# Side-chain substitutions in an antibody Fv modeled against CHM4C

A helical surface that mixes leucines with acidic and basic residues poses a chemical problem: a binder must cover the nonpolar patches while compensating any charges it shields from water. The site examined here, on the CHM4C protein from Amniota, was of this kind. All structures were computer models, and the effects on binding were predicted from them rather than measured.

Target sequence: MSKISRFFKGGGSAASKGRGGPSPQEALARLRETEEMLSKKQEYLETRIERELLLARQHGTKNKRAALQALKRKKRYEKQLSQIDGTLSTIEFQREALENSHTNTEVLKNMGYAAQAMKKVHENM

Starting Fv: VH: QVQLVQSGAEVKKPGASVKVSCKASGYTFTTYSLNWVRQAPGQGLEWIGVIIPADGETWLDQKFKDRVTITVDKSTSTAYMELSSLRSEDTAVYYCAREVSRPYKFDYWGQGTLVTVSS VL: EIVLTQSPATLSLSPGERATLSCRASESLILDGKNALNWFQQKPGQPPKLLIHAADKLESGVPSRFSGSGSGTDFTLTISSLEPEDFAVYFCQQLASLPYTFGGGTKVEIK

Structure prediction before any mutation:
Amino acid sequence: MSKISRFFKGGGSAASKGRGGPSPQEALARLRETEEMLSKKQEYLETRIERELLLARQHGTKNKRAALQALKRKKRYEKQLSQIDGTLSTIEFQREALENSHTNTEVLKNMGYAAQAMKKVHENM
Amino acid sequence: QVQLVQSGAEVKKPGASVKVSCKASGYTFTTYSLNWVRQAPGQGLEWIGVIIPADGETWLDQKFKDRVTITVDKSTSTAYMELSSLRSEDTAVYYCAREVSRPYKFDYWGQGTLVTVSS
Amino acid sequence: EIVLTQSPATLSLSPGERATLSCRASESLILDGKNALNWFQQKPGQPPKLLIHAADKLESGVPSRFSGSGSGTDFTLTISSLEPEDFAVYFCQQLASLPYTFGGGTKVEIK
């Protein structure tokens, strides 16, 4: 399974044993892993933004071209950060829905759509 | 809550070195720059330098030339400023301050560390 | 390096009076479309306390009698009606260019 679009049968029932779909607990673990990965990417982007601002301040009016280039790189990182915020909000919603649902099959199908949308975002980066 | 707690006061002789610590708590240490600023008695504030804790990169005021080294220990969320070849005019209160890069501000300051250089 | 000149050096006033403090920069403080100018209050034996960032944005928990104005090179801090706790030294700071610099301060003291 190379994609995150995994589909589950209802949570841990004996009827779904042996079919290879991940359990609700397994799906939650993978959603938490994805949240952690994206949060680390946010920390990286925040650090890059901070560095670009310091570079712009270092160049100042003495090298306006280099200062502007640093600010353009900052804006590119800010755009990536905004896209990650949107993706995290979607994953948090799906994780919370899975935690609160006693009929896990329909929620897991919807997670497949969210995971596919996230894969498209990463591929287009 | 965000806190920056600095090491205690130091008395040094000219030519010695001093290393001031700044322990951060209440926030993610690696996502905010830390600045060092000093204030001589009865004087204004003077910026020394800044460090990005995530990668250890520093920018220093040229007037401190090669006398200042700013470092971090990420495992303890602690920044250090070492000032060497001390002179009497280095007598000051040394502050660490957290920088927020968006918007531009120094929002939290340590309590200050008095360094006295006298013979 | 950008020089910040504050005036007056000392402002002697009574409680209830309006205080107007000036900060002038030797170069524009616009960075990425924003004024990179902050105002601090400092009392004896204490670190600076941030009052205002971006020239006119009041920090959380700072009383509304404090306000900032100005753009580019000329900036003003106003205290509309002085309270006893407002007698202190006030500094401006620029974050537009390295090295970061501070003004010399305005001491607001009781007349």

Binder residues are labeled HC (heavy chain, VH) or LC (light chain, VL), and unlabeled residues belong to the target. Numbering is sequential along each chain rather than following an antibody scheme. Each variant carried one substitution and was compared with the template, meaning the best design up to that point.

In the starting model, the HC loops lay along the helix bearing E46, E50, R51 and L54. CDR-L3 met R57, and CDR-L1 reached across to L71, K74 and K75.

## CDR-L1 and CDR-H2

The first variant carried LC D32S, which was predicted to impair binding severely. In the template, this CDR-L1 aspartate rested against L71 and formed salt bridges with K74 and K75. Serine is shorter and uncharged, so it could not be expected to replace that pairing. The variant could not be placed on the target with confidence, which left its contacts unknown, and it was discarded.

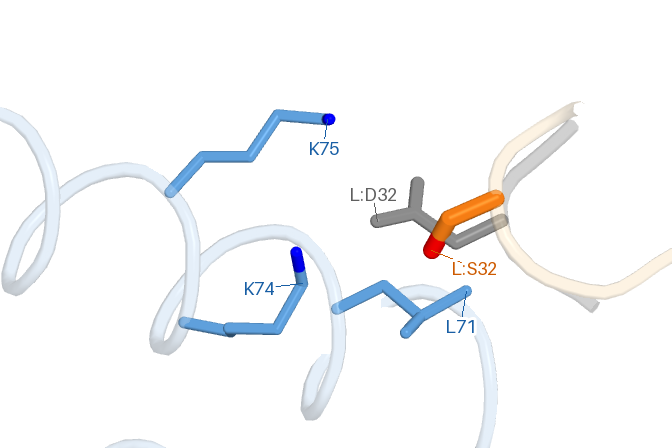
LC D32S near L71, K74 and K75, with the variant overlaid on the template's pose, the old side chain in gray, the new one in orange and target residues in blue. The close-ups each come from a single predicted structure, whose polar contacts are dashed; the text goes by what most predictions agree on, which may be fewer bonds.

With HC W59L in place, the modeled binder underperformed the template. The CDR-H2 tryptophan had spread across R51, L54 and Q58, whereas leucine reached only L54. Elsewhere, LC D32 came close to the similarly charged E78. A broad ring can cover the aliphatic stems of polar residues as well as a neighboring leucine, and losing that coverage probably contributed to the decline. Tryptophan was retained.

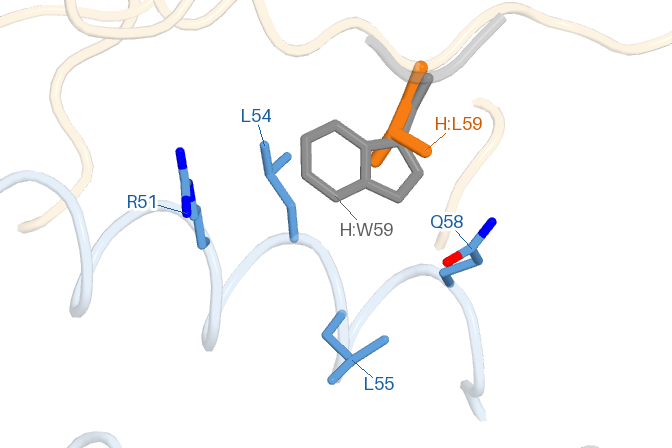
HC W59L beside R51, L54, L55 and Q58.

For LC L31V, the prediction was binding much weaker than the template's. The CDR-L1 leucine had lain against R57 and L71, but valine, one carbon shorter, kept only L71. HC E57 also stopped packing against R51, HC R102 lost its salt bridge to E78, and LC D32 lost contact with L71. Since valine is also hydrophobic, insufficient reach seemed the likelier cause, and the substitution was dropped.

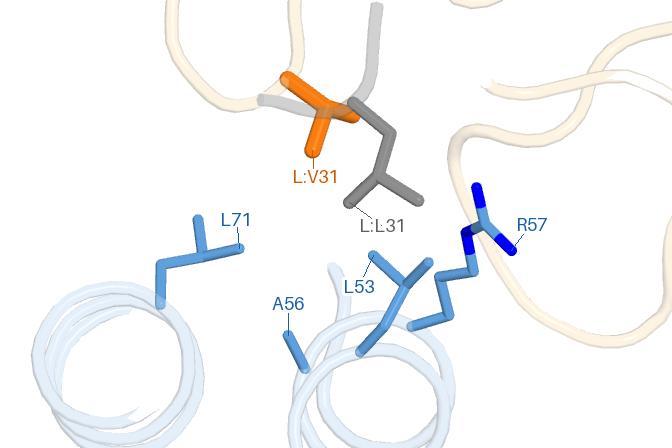
LC L31V among L53, A56, R57 and L71.

Predicted binding fell sharply with LC L31A. Alanine held no stable contact with the target, giving up the leucine's packing on R57 and L71, and HC E57 again ceased to pack against R51. New contacts of HC T28 with E43 and HC Y104 with R57 evidently did not compensate. Together with the valine result, this suggested that the position needed enough bulk to span the gap between R57 and L71. The template kept its leucine.

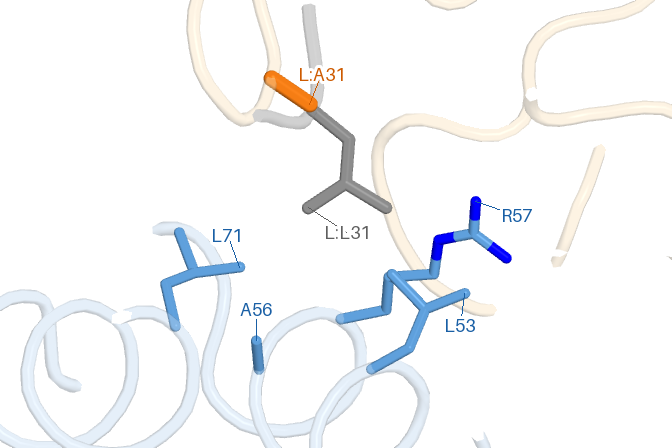
LC L31A shown with L53, A56, R57 and L71.

## The rim and the charged contacts

In the HC T28D variant, computed recognition of the target was about equal to the template's. The CDR-H1 threonine had only grazed E43, and aspartate put a negative charge near that glutamate. Such a pairing is ordinarily repulsive, but water may have screened it at the edge of the interface. The substitution was not adopted.

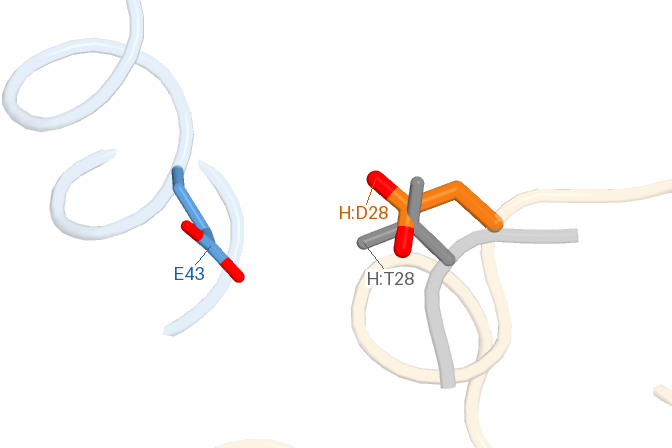
HC T28D next to E43.

In the model, LC S97R left the binder no better or worse at binding. This CDR-L3 serine had made marginal contact with R57, while arginine lay against G60 and formed no salt bridge. Glycine offers little surface to pack on, which may explain why the longer side chain brought no advantage. Serine remained in the template.

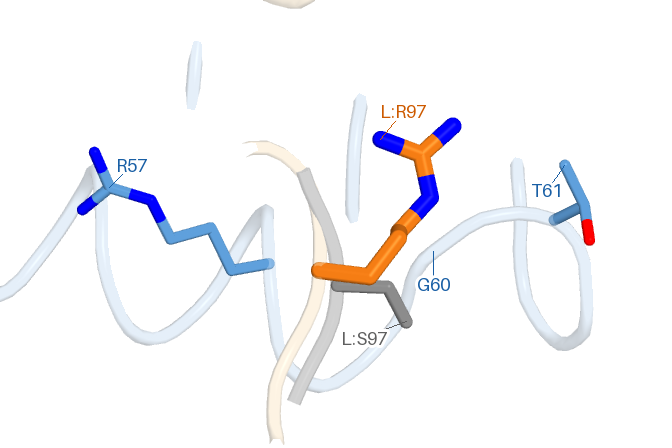
LC S97R in the vicinity of R57, G60 and T61.

LC D32M was modeled next and appeared to impair binding. Methionine preserved the aspartate's contact with L71 but could not form its salt bridges to K74 and K75. The decline was smaller than with serine, suggesting that nonpolar contact with L71 had some value. Both neutral replacements nevertheless fared worse than aspartate, consistent with a need for negative charge beside the lysines, and aspartate was kept.

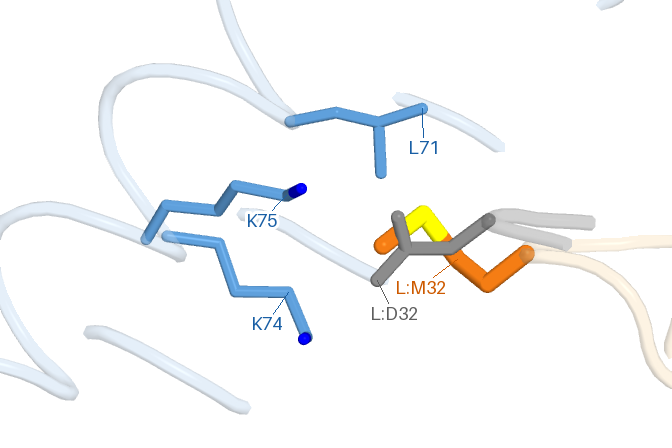
LC D32M facing L71, K74 and K75.

## Along the helix from T47 to R57

With HC S101T, the binder was predicted to roughly match the template. The CDR-H3 serine had only brushed E50 and L53, and threonine, with its extra methyl group, packed against them. However, the hydrogen bond from HC S33 to E50 and the salt bridge from HC R102 to E78 were lost. The gain in packing may have been offset by these losses, and the template was unchanged.

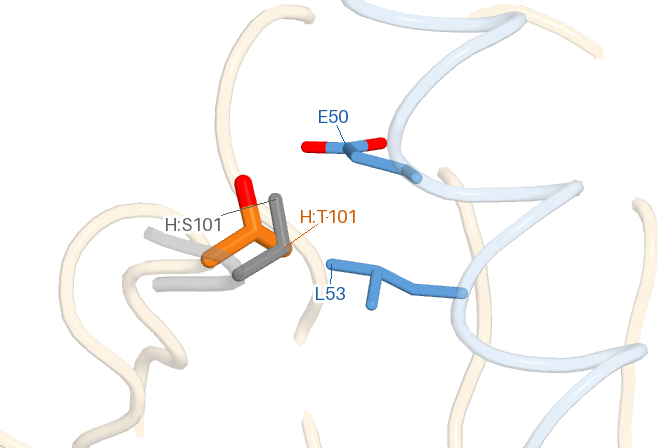
HC S101T alongside E50 and L53.

The computed binding of HC A54D was likewise about the same as the template's. Aspartate lay against T47 just as the CDR-H2 alanine had, and HC T30 gained a backbone hydrogen bond to T47. The carboxylate found no positive partner, so the position seemed to tolerate charge without profiting from it. This substitution was not carried forward.

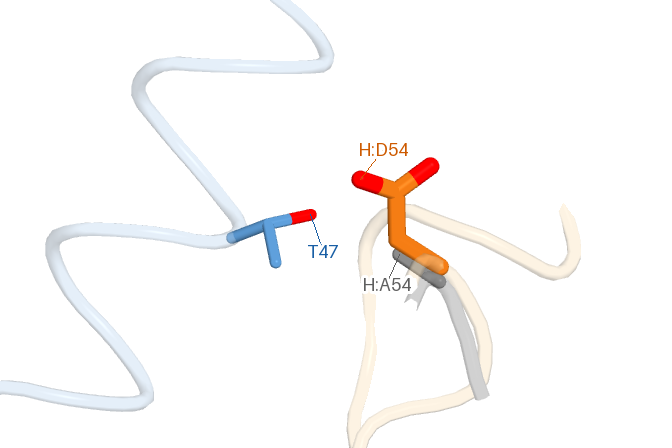
HC A54D beside T47.

Predicted binding rose with LC L31F. Phenylalanine retained the leucine's contacts with R57 and L71 and extended to L53 and A56. The ring appeared to fill a largely nonpolar recess formed by those residues, with the aliphatic stem of R57 probably supplying one wall. This reading also fitted the valine and alanine variants, in which less reach went with much weaker predicted binding. LC L31F became the new template.

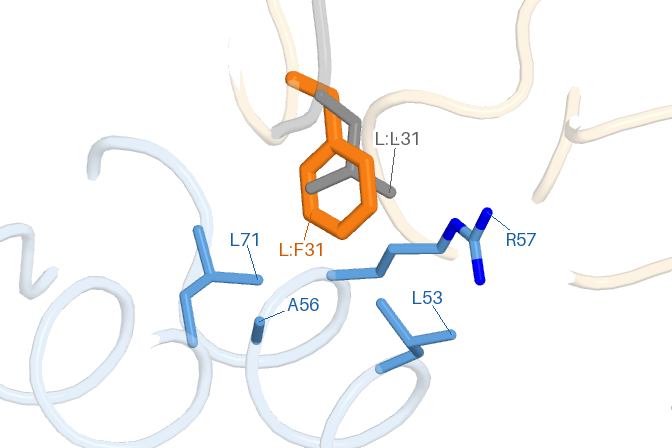
LC L31F among L53, A56, R57 and L71.

In the HC S33L variant, built on that template, modeled recognition of the target improved. The CDR-H1 serine had hydrogen-bonded to E50, whereas leucine packed against it, and HC R102 gained contact with L53. The salt bridge from HC E99 to R57 was lost, as was a hydrogen bond that HC S101 made to E50 in this template. The contacts alone did not make the net gain obvious. One possibility was that covering nonpolar surface, including the methylene groups of E50, was worth more than polar bonds competing with water. The variant, now carrying LC L31F and HC S33L, became the template.

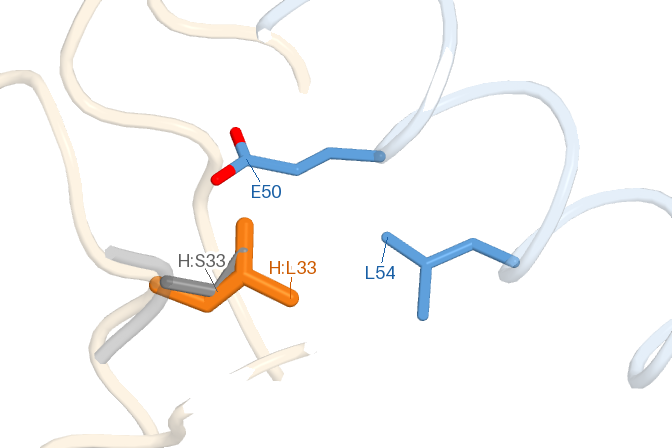
HC S33L shown with E50 and L54.

In the model, HC S101P neither strengthened nor weakened binding appreciably. Serine now made only glancing contact with E50 and L53, and proline packed against E50. Proline also restricts the backbone, which CDR-H3 seemed to accommodate. As with threonine, closer packing here brought no evident benefit, so serine stayed.

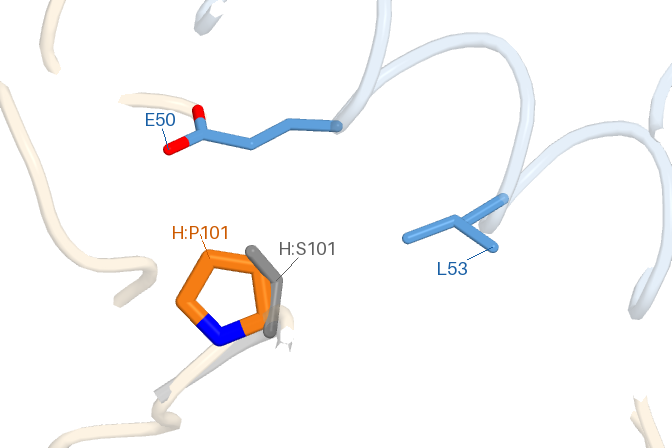
HC S101P near E50 and L53.

## Around Q58 and the adjoining loop

The HC W59Y substitution appeared to leave modeled binding unaffected. In this template, tryptophan contacted L54 and Q58, and tyrosine kept those contacts while adding L55. Leucine, tested on the starting design, had failed to reach Q58 and fared worse. The comparison suggested that a broad aromatic side chain mattered more than the particular ring. Tryptophan was retained.

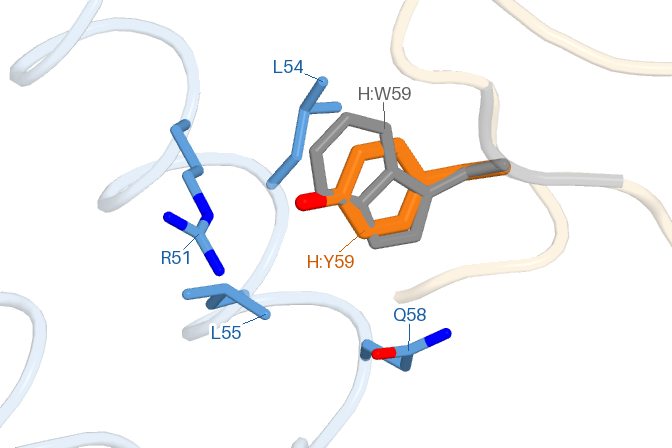
HC W59Y beside R51, L54, L55 and Q58.

With LC S97E in place, the binder was again predicted to match the template. Serine in this template hydrogen-bonded to the backbone of R57, whereas glutamate lay against G60 instead. Elsewhere, HC D55 gained a salt bridge to R51. Arginine and glutamate had thus given similar results despite opposite charges, implying little electrostatic preference at this position. The substitution was not adopted.

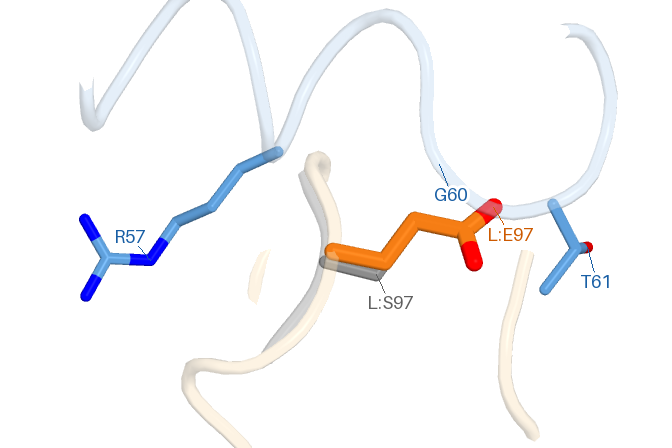
LC S97E with R57, G60 and T61.

For LC E27L, the binding prediction was essentially unchanged. The CDR-L1 glutamate and the leucine that replaced it each only skimmed T61, in the target's loop. With so little contact, exchanging charge for hydrophobicity probably had little to act on, and glutamate was kept.

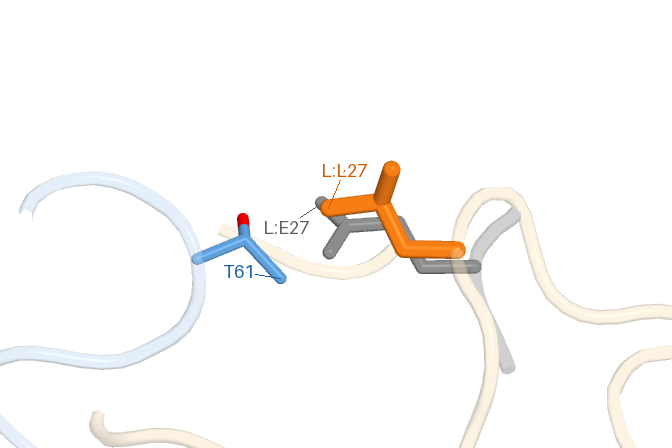
LC E27L near T61.

## The complex and the preferences of the site

The best design overall combined LC L31F with HC S33L. It was predicted to bind better than the starting Fv, and its interface was modeled with moderate confidence.

Final Fv: VH: QVQLVQSGAEVKKPGASVKVSCKASGYTFTTYLLNWVRQAPGQGLEWIGVIIPADGETWLDQKFKDRVTITVDKSTSTAYMELSSLRSEDTAVYYCAREVSRPYKFDYWGQGTLVTVSS VL: EIVLTQSPATLSLSPGERATLSCRASESLIFDGKNALNWFQQKPGQPPKLLIHAADKLESGVPSRFSGSGSGTDFTLTISSLEPEDFAVYFCQQLASLPYTFGGGTKVEIK

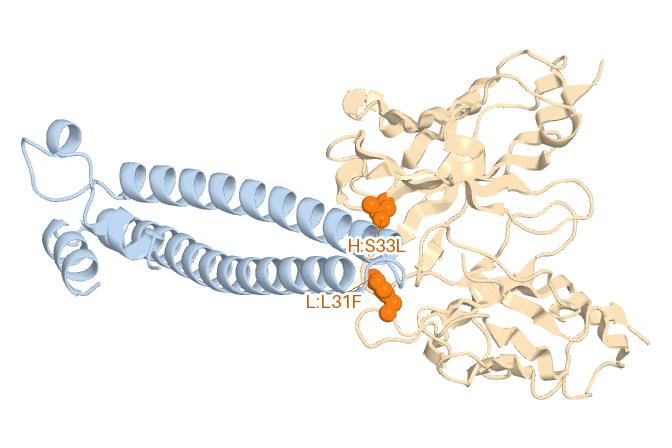
The whole final complex, with the target in pale blue, the binder in pale orange and the side chains of LC L31F and HC S33L as orange spheres.

The predictions favored a large hydrophobic side chain at LC 31, where phenylalanine covered L53, A56, R57 and L71. Beside it, they favored aspartate at LC 32, which still paired with K74 in the final model. They also favored leucine over serine at HC 33, against E50, and an aromatic residue at HC 59, across L54 and Q58.

Other parts of the modeled interface were never substituted, so their importance was inferred from contacts alone. HC V50, HC I52 and LC L98 provided nonpolar cover for L54. HC E57 paired with R51, and HC R102 with E46 and E78. The backbones of LC L95 and LC L98, together with LC Y100, hydrogen-bonded to R57.

The substitutions tried at HC 28, HC 54, HC 101, LC 27 and LC 97 made little computed difference. What the predictions disfavored was shortening LC 31, removing the charge at LC 32, or replacing the ring at HC 59 with leucine.